Scientist: The target is an SKP1 component POZ domain-containing protein from Mesangiospermae, possibly just one domain of it: EAVVGGEKSNKMITLISSDGESFEATEEAAKMSVTIKHMIEDGCADDGIPLPNVPAKILSMVIEYCNKRRRGRRQ

The starting nanobody, numbered sequentially, is: QVQLVESGGGLVQAGDSLRLSCAASGLISSFNIMGWFRQAPGREREFVASIDWEGDTEYGTDSVKGRFAISRDNAKNTMYLQMNSLKPEDTAVYYCAAVLLRNSPRLQVYWGQGTQVTVSS

Predicted structure:
Amino acid sequence: EAVVGGEKSNKMITLISSDGESFEATEEAAKMSVTIKHMIEDGCADDGIPLPNVPAKILSMVIEYCNKRRRGRRQ
Amino acid sequence: QVQLVESGGGLVQAGDSLRLSCAASGLISSFNIMGWFRQAPGREREFVASIDWEGDTEYGTDSVKGRFAISRDNAKNTMYLQMNSLKPEDTAVYYCAAVLLRNSPRLQVYWGQGTQVTVSS
Repeated sequence: EAVVGGEKSNKMITLISSDGESFEATEEAAKMSVTIKHMIEDGCADDGIPLPNVPAKILSMVIEYCNKRRRGRRQ
Repeated sequence: QVQLVESGGGLVQAGDSLRLSCAASGLISSFNIMGWFRQAPGREREFVASIDWEGDTEYGTDSVKGRFAISRDNAKNTMYLQMNSLKPEDTAVYYCAAVLLRNSPRLQVYWGQGTQVTVSS
């Protein structure tokens, strides 16, 4: 069962590591990075946001960290 | 400019312990995530352990988790790796890495220069 548009900030952003691996994060979690926030605001996120200096393992840790912080801030 | 400097490496015997340190210098706030990677000659860089600002840890393999312990001192921007029961297969250059997310103009991953750990049988 798919839930479409039921919650605020449910849009998923694709992040691409320097190794070329793709990861998905919620828009809210991704915006914890100022650089990613600016790319989203400039409309540059539709094809994924490349992070040329971030290896896949580090990117996965960043996403997990941001998701954990986001859950702690939910109402 | 942020610099990460590893120390504590060296030549030891199998079964010995070493404690690695990774100290940050420069004008920075506390890192959100810090970690250790290692690379043996001819092999790809391997994740060893990480710790976030709140103290949550992750380890790369079960063998490492039972023998290595990562910790950090947020006030000093310093991370440690206690390596116990060292084995020859732990021989590698150990690199620290750190990630700054908050109050930064960009997502930035910082790397140290590496410290050699050699474990002889």

Colleague: All structures and binding effects here are predicted from modelled interfaces rather than measured.

Scientist: Does swapping W to T at position 53 of the binder improve recognition of the target?

Colleague: No, predicted recognition is about the same. In CDR2, W53 only grazes the target's Y65, while threonine hydrogen-bonds to it. The binder's R106 also loses its packing against target T35, so gain and loss may cancel. The starting design remains the parent.

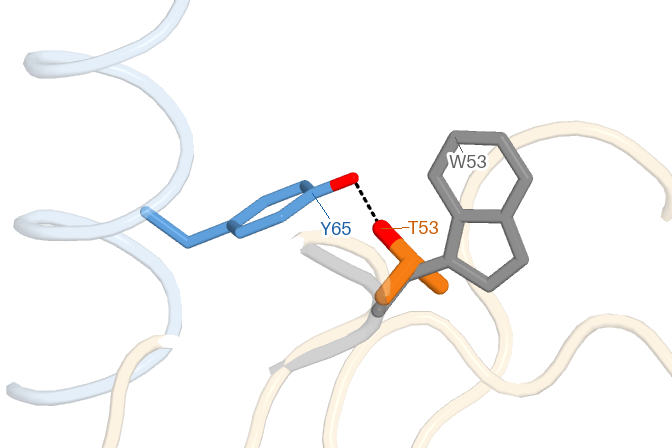
W to T at position 53 beside target Y65, with the old side chain gray, the new one orange and target residues blue. Throughout, dashed lines are the polar contacts of just the one model drawn; the discussion ignores those that don't recur across predictions.

Scientist: If you try E to M at position 54 and E to V at position 58, what do you anticipate?

Colleague: A predicted decline. These CDR2 glutamates form salt bridges, E54 with target R69 and E58 with target K57. Neutral side chains cannot replace those bridges, which may be the cost, although the candidate has no reliable pose to confirm it.

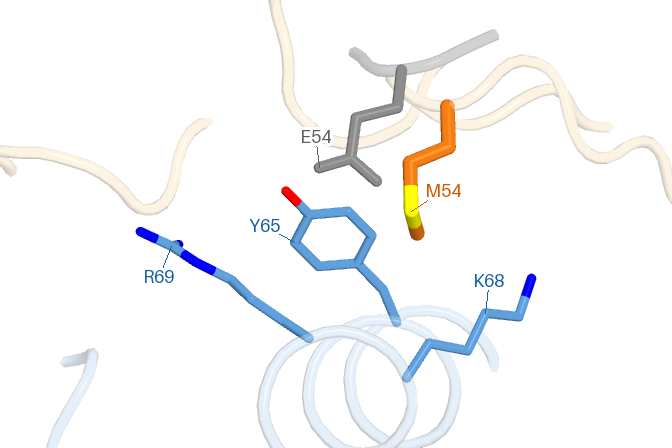
E to M at position 54, with target Y65, K68 and R69.

Scientist: Does the candidate with N to Y at position 32 and R to Y at position 102 hold on more tightly?

Colleague: Seemingly not; its predicted grip loosens. In CDR1, N32 packs against target Y65 and hydrogen-bonds to it, a fit that a large ring might spoil. Replacing R102 in CDR3 removes a positive charge near target R69, which ought to help. With the candidate's placement uncertain, I cannot separate the effects.

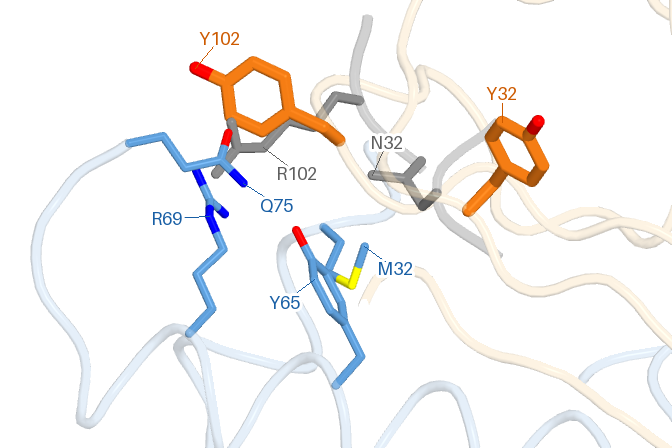
N to Y at position 32 and R to Y at position 102, with target M32, Y65 and R69.

Scientist: Take V to L at position 99, L to Y at position 101 and R to E at position 102. Is binding tighter or looser than the parent's?

Colleague: Looser, the prediction says. In the parent's CDR3, V99 and L101 both rest against target V62, and L101 also meets Y65. Larger residues may crowd that helix face, outweighing any attraction between E102 and target R69. No dependable pose emerges, so that is only an inference.

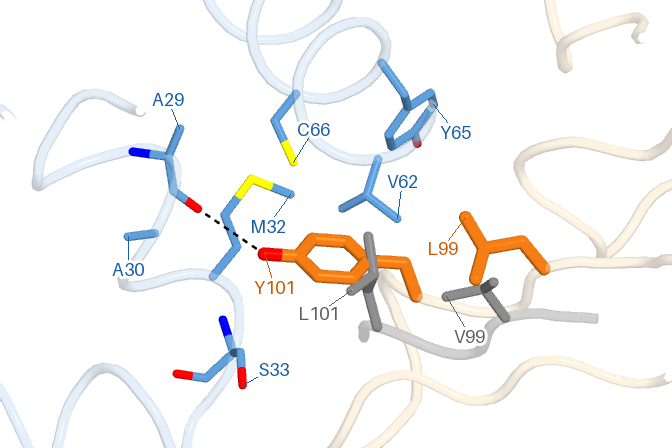
V to L at position 99 and L to Y at position 101, with target V62, Y65 and C66.

Scientist: Do I to V at position 33 and S to G at position 104 improve recognition?

Colleague: No, predicted recognition worsens. I33 in CDR1 sits against target M61, V62 and Y65, and valine offers that patch one carbon less. S104 in CDR3 only brushes target V34, but glycine could make the loop floppier. Either might matter, and the candidate's new contacts are unresolved.

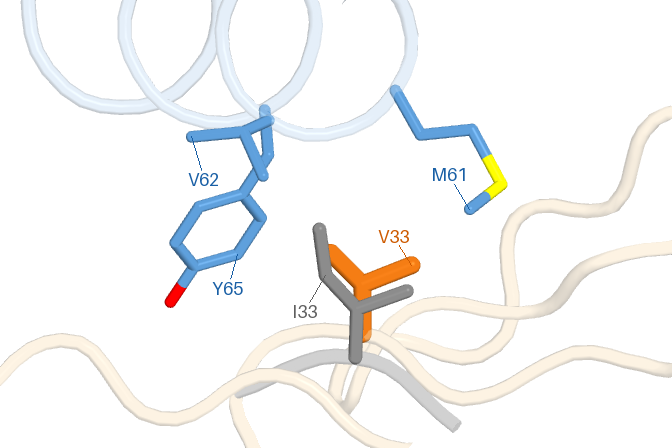
I to V at position 33, with target M61, V62 and Y65.

Scientist: What would you expect from P to N at position 105 with L to T at position 107?

Colleague: A decline in predicted binding. Both lie in CDR3, where the backbone of P105 hydrogen-bonds to target T35 and L107 leans on target V54. Giving up proline's rigidity and leucine's hydrophobic reach could unsettle this stretch, though there is no trustworthy pose to inspect.

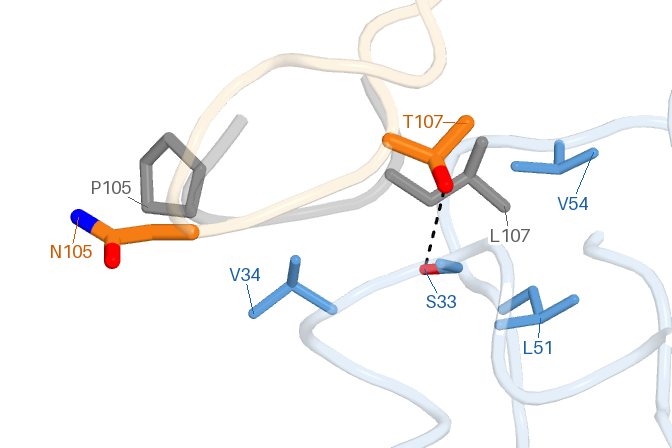
P to N at position 105 and L to T at position 107, with target V34, L51 and V54.

Scientist: Is the hold tighter with D to Y at position 52, D to T at position 56 and L to Y at position 101?

Colleague: Apparently not; the modelled grip weakens and the placement becomes uncertain. Both CDR2 aspartates form salt bridges with target K68, and D52 also touches Y65. This candidate removes both charges and again enlarges L101, so I cannot single out a cause. The starting design is still the parent.

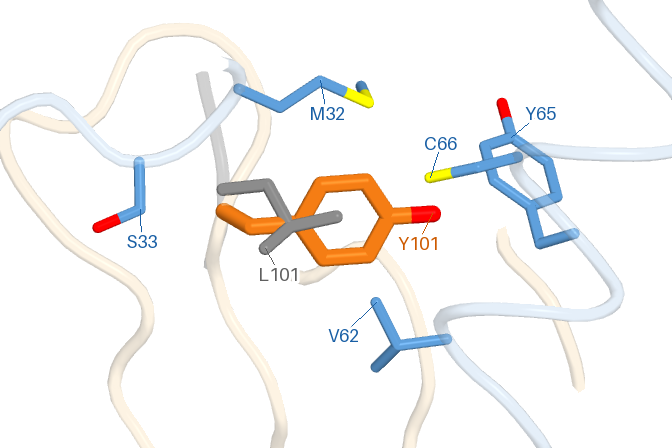
L to Y at position 101, with target S33, V62 and Y65.

Scientist: Does I to P at position 33, alone, bind more tightly or more loosely than the parent?

Colleague: More loosely, by prediction, and without a settled pose. Proline constrains the backbone and probably cannot cover target M61, V62 and Y65 as isoleucine does. Together with the valine candidate, this suggests that the position needs isoleucine's reach.

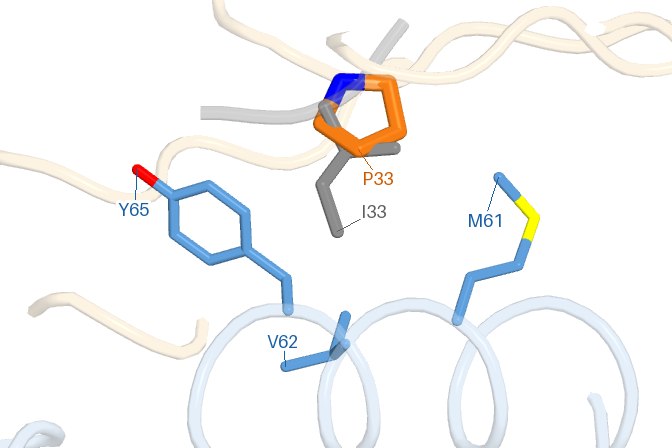
I to P at position 33, with target M61, V62 and Y65.

Scientist: Does V to T at position 109 improve recognition?

Colleague: Yes, predicted recognition improves, and this candidate becomes the parent. V109 in CDR3 lies against target V54 and I58. Threonine keeps the I58 contact and makes hydrogen bonds to the backbone of target N53, including one from its own backbone. It has nearly valine's shape but adds a hydroxyl, which suits an exposed loop backbone. That apparently outweighs the packing lost with V54, between binder L101 and target V62, and between binder R106 and target T35.

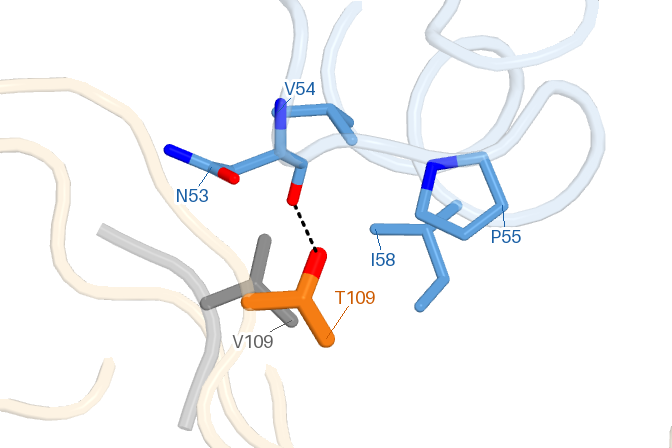
V to T at position 109, with target N53, V54 and I58.

Scientist: What do you anticipate from L to R at position 107?

Colleague: A large predicted decline. In this parent, L107 nestles against target L51 and V54. The candidate finds no convincing pose, but a long, charged side chain is plausibly a poor match for that greasy patch. The earlier candidate with polar threonine here points the same way.

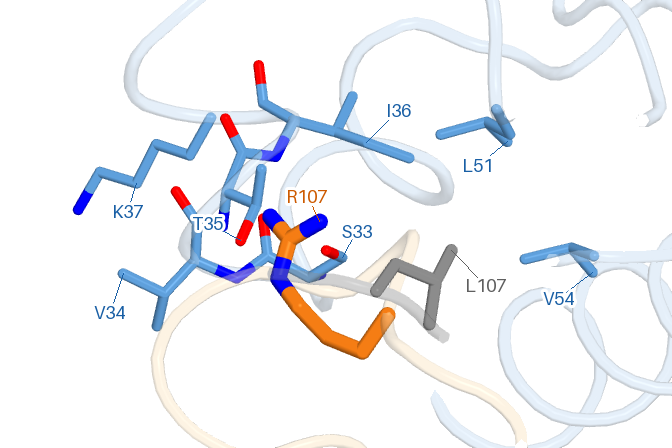
L to R at position 107, laid onto the parent's pose, with target T35, L51 and V54.

Scientist: Does T to W at position 109 hold on more tightly?

Colleague: Seemingly not; the predicted grip loosens sharply. T109 bonds to the backbone of target N53 while touching I58. Tryptophan lacks the hydroxyl and is probably too bulky for that close approach, although its own contacts cannot be established.

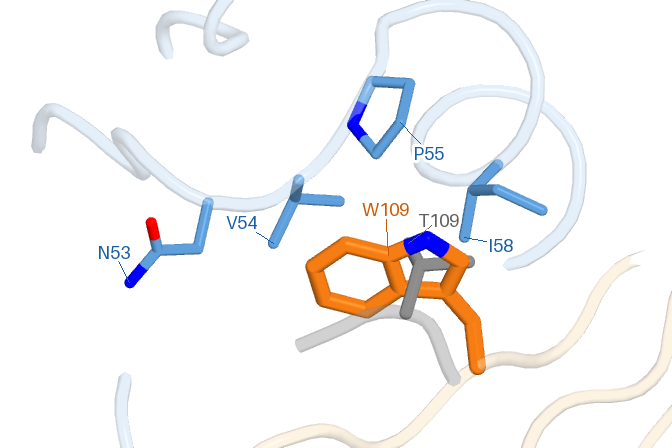
T to W at position 109, with target N53, V54 and I58.

Scientist: With W to D at position 53, L to N at position 100 and R to I at position 102, is binding tighter or looser?

Colleague: Tighter in the prediction, so all three carry forward. Where W53 skims target Y65, D53 packs against it and forms a hydrogen bond. R102 has no lasting contact in this parent, whereas I102 finds a hydrophobic partner in target V34. Position 100 makes no stable contact either way. Binder L101 also gains target S33, while L107 slips off target V54. No swap is isolated, and the threonine candidate suggests that a hydrogen bond from position 53 is not enough alone.

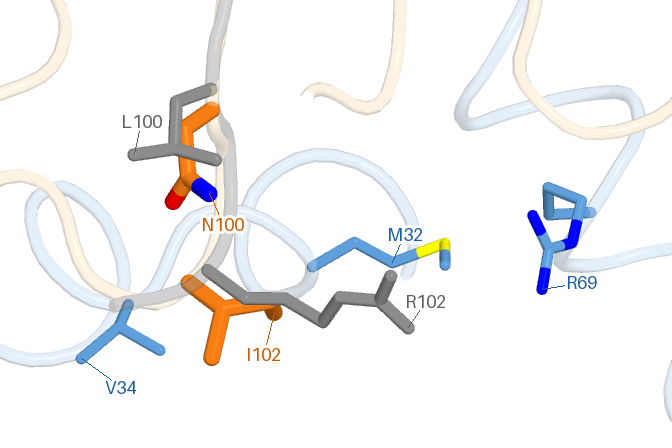
L to N at position 100 and R to I at position 102, with target M32, V34 and R69.

Scientist: Does E to K at position 58 improve recognition?

Colleague: No; predicted recognition is essentially unaffected, and the parent stays. E58 pairs with target K57 but sits near the like-charged E64. Lysine pairs with E64 instead, so one salt bridge replaces another, apparently an even trade.

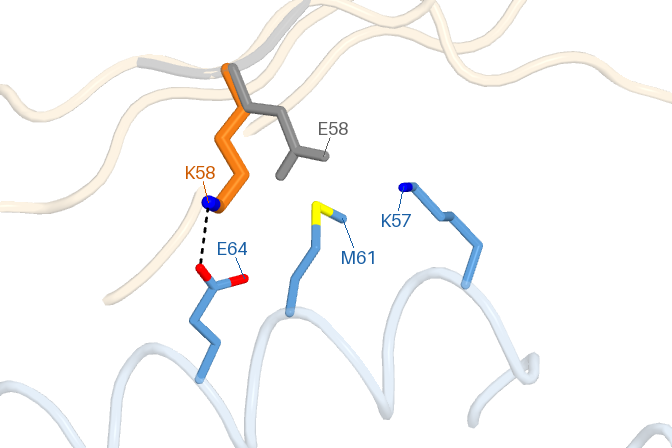
E to K at position 58, with target K57, M61 and E64.

Scientist: What would you expect from E to K at position 58 together with R to P at position 106?

Colleague: A predicted improvement, making this the parent. K58 again trades target K57 for E64, and now also packs against M61. In CDR3, R106 only brushes target T35 and N53, and P106 only T35. Its neighbour L107, however, gains a backbone hydrogen bond to T35 and packs against T35 and V54, while binder V99 loses target V62. Since lysine alone makes little difference, proline seems to matter, perhaps by shaping the loop, though it may need K58 alongside it.

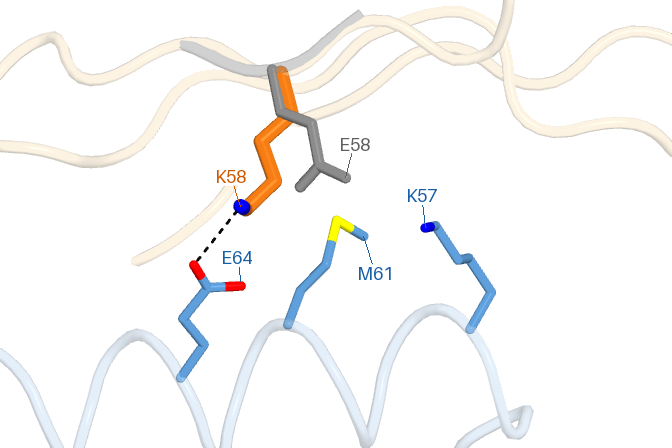
E to K at position 58, with target K57, M61 and E64.

Scientist: Is the grip tighter with N to S at position 100, N to L at position 103 and Q to P at position 108?

Colleague: Seemingly not; it loosens in the prediction. These CDR3 positions touch little: 100 stays clear, L103 newly grazes target T35, and P108 drops glutamine's faint contact with target N53 and V54. The larger changes are indirect. Binder V99 gains target I58 and V62, and L101 gains C66, but I102 loses V34 and L107 loses both its bond and its packing with T35. Those losses appear to count for more.

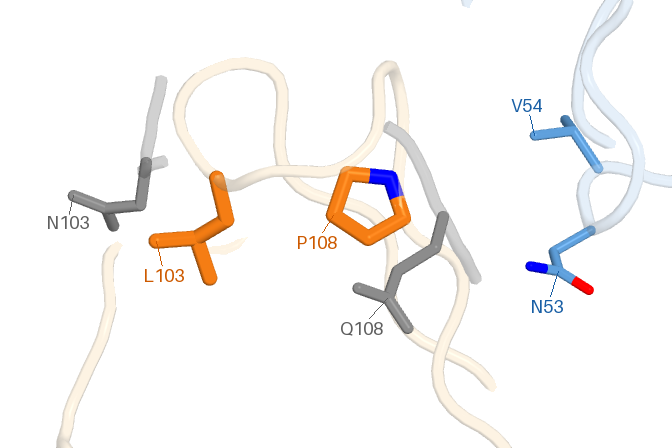
N to L at position 103 and Q to P at position 108, with target N53 and V54.

Scientist: Does I to P at position 28 bind more tightly or more loosely than the parent?

Colleague: The prediction is more loosely. Neither residue at this CDR1 position keeps contact with the target, and binder Q108 actually gains packing against target N53. The contacts do not explain the decline.

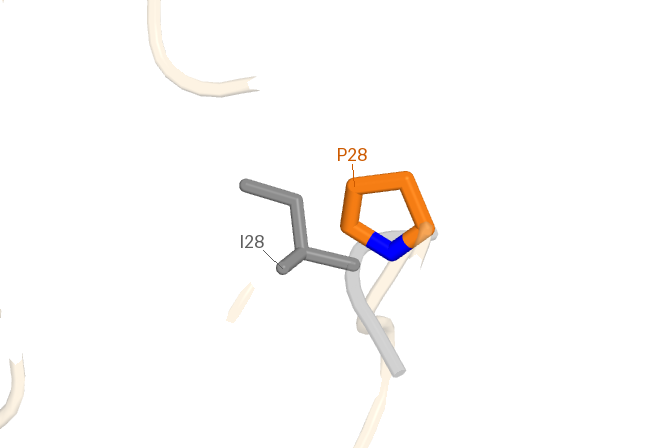
I to P at position 28, with no target residue close enough to draw.

Scientist: Which design comes out best overall?

Colleague: The current parent, carrying D53, K58, N100, I102, P106 and T109. It is predicted to bind far better than the start, with moderate confidence in the interface. Its sequence is: QVQLVESGGGLVQAGDSLRLSCAASGLISSFNIMGWFRQAPGREREFVASIDDEGDTKYGTDSVKGRFAISRDNAKNTMYLQMNSLKPEDTAVYYCAAVNLINSPPLQTYWGQGTQVTVSS

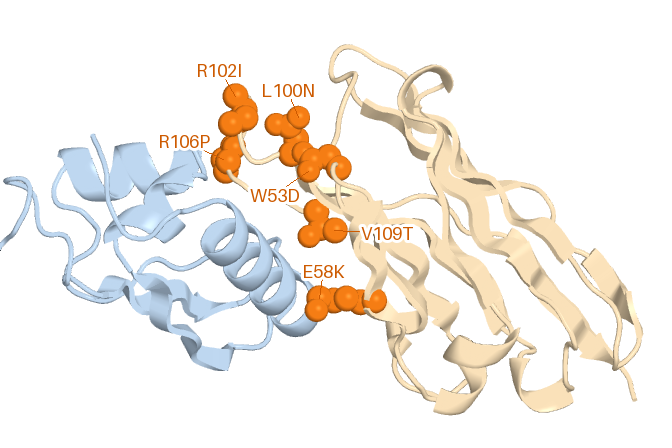
The final complex, with the target pale blue, the binder pale orange and side chains that differ from the start as orange spheres.

Scientist: What does this target want from a binder?

Colleague: The predictions favor hydrophobic cover for the target helix bearing I58, M61, V62 and Y65, supplied by binder I33, L101 and framework F37, F47 and W111. Binder N32 and D53 add hydrogen bonds to Y65. Acidic residues suit the basic end of that helix, with binder D52 and D56 pairing with K68, and D53 and E54 with R69. Position 58 accepts either charge, pairing with target K57 or E64.

In CDR3, they favor hydrophobic I102 against target V34, L107 against T35, L51 and V54, proline at 106 alongside K58, and a small hydroxyl-bearing residue at 109 beside the backbone of target N53. They argue most strongly against arginine at 107 and tryptophan at 109, and also against proline at 28 or 33. On weaker evidence from combined swaps, they discourage neutralizing the CDR2 acids, enlarging L101 or pulling CDR3 away from target V34 and T35.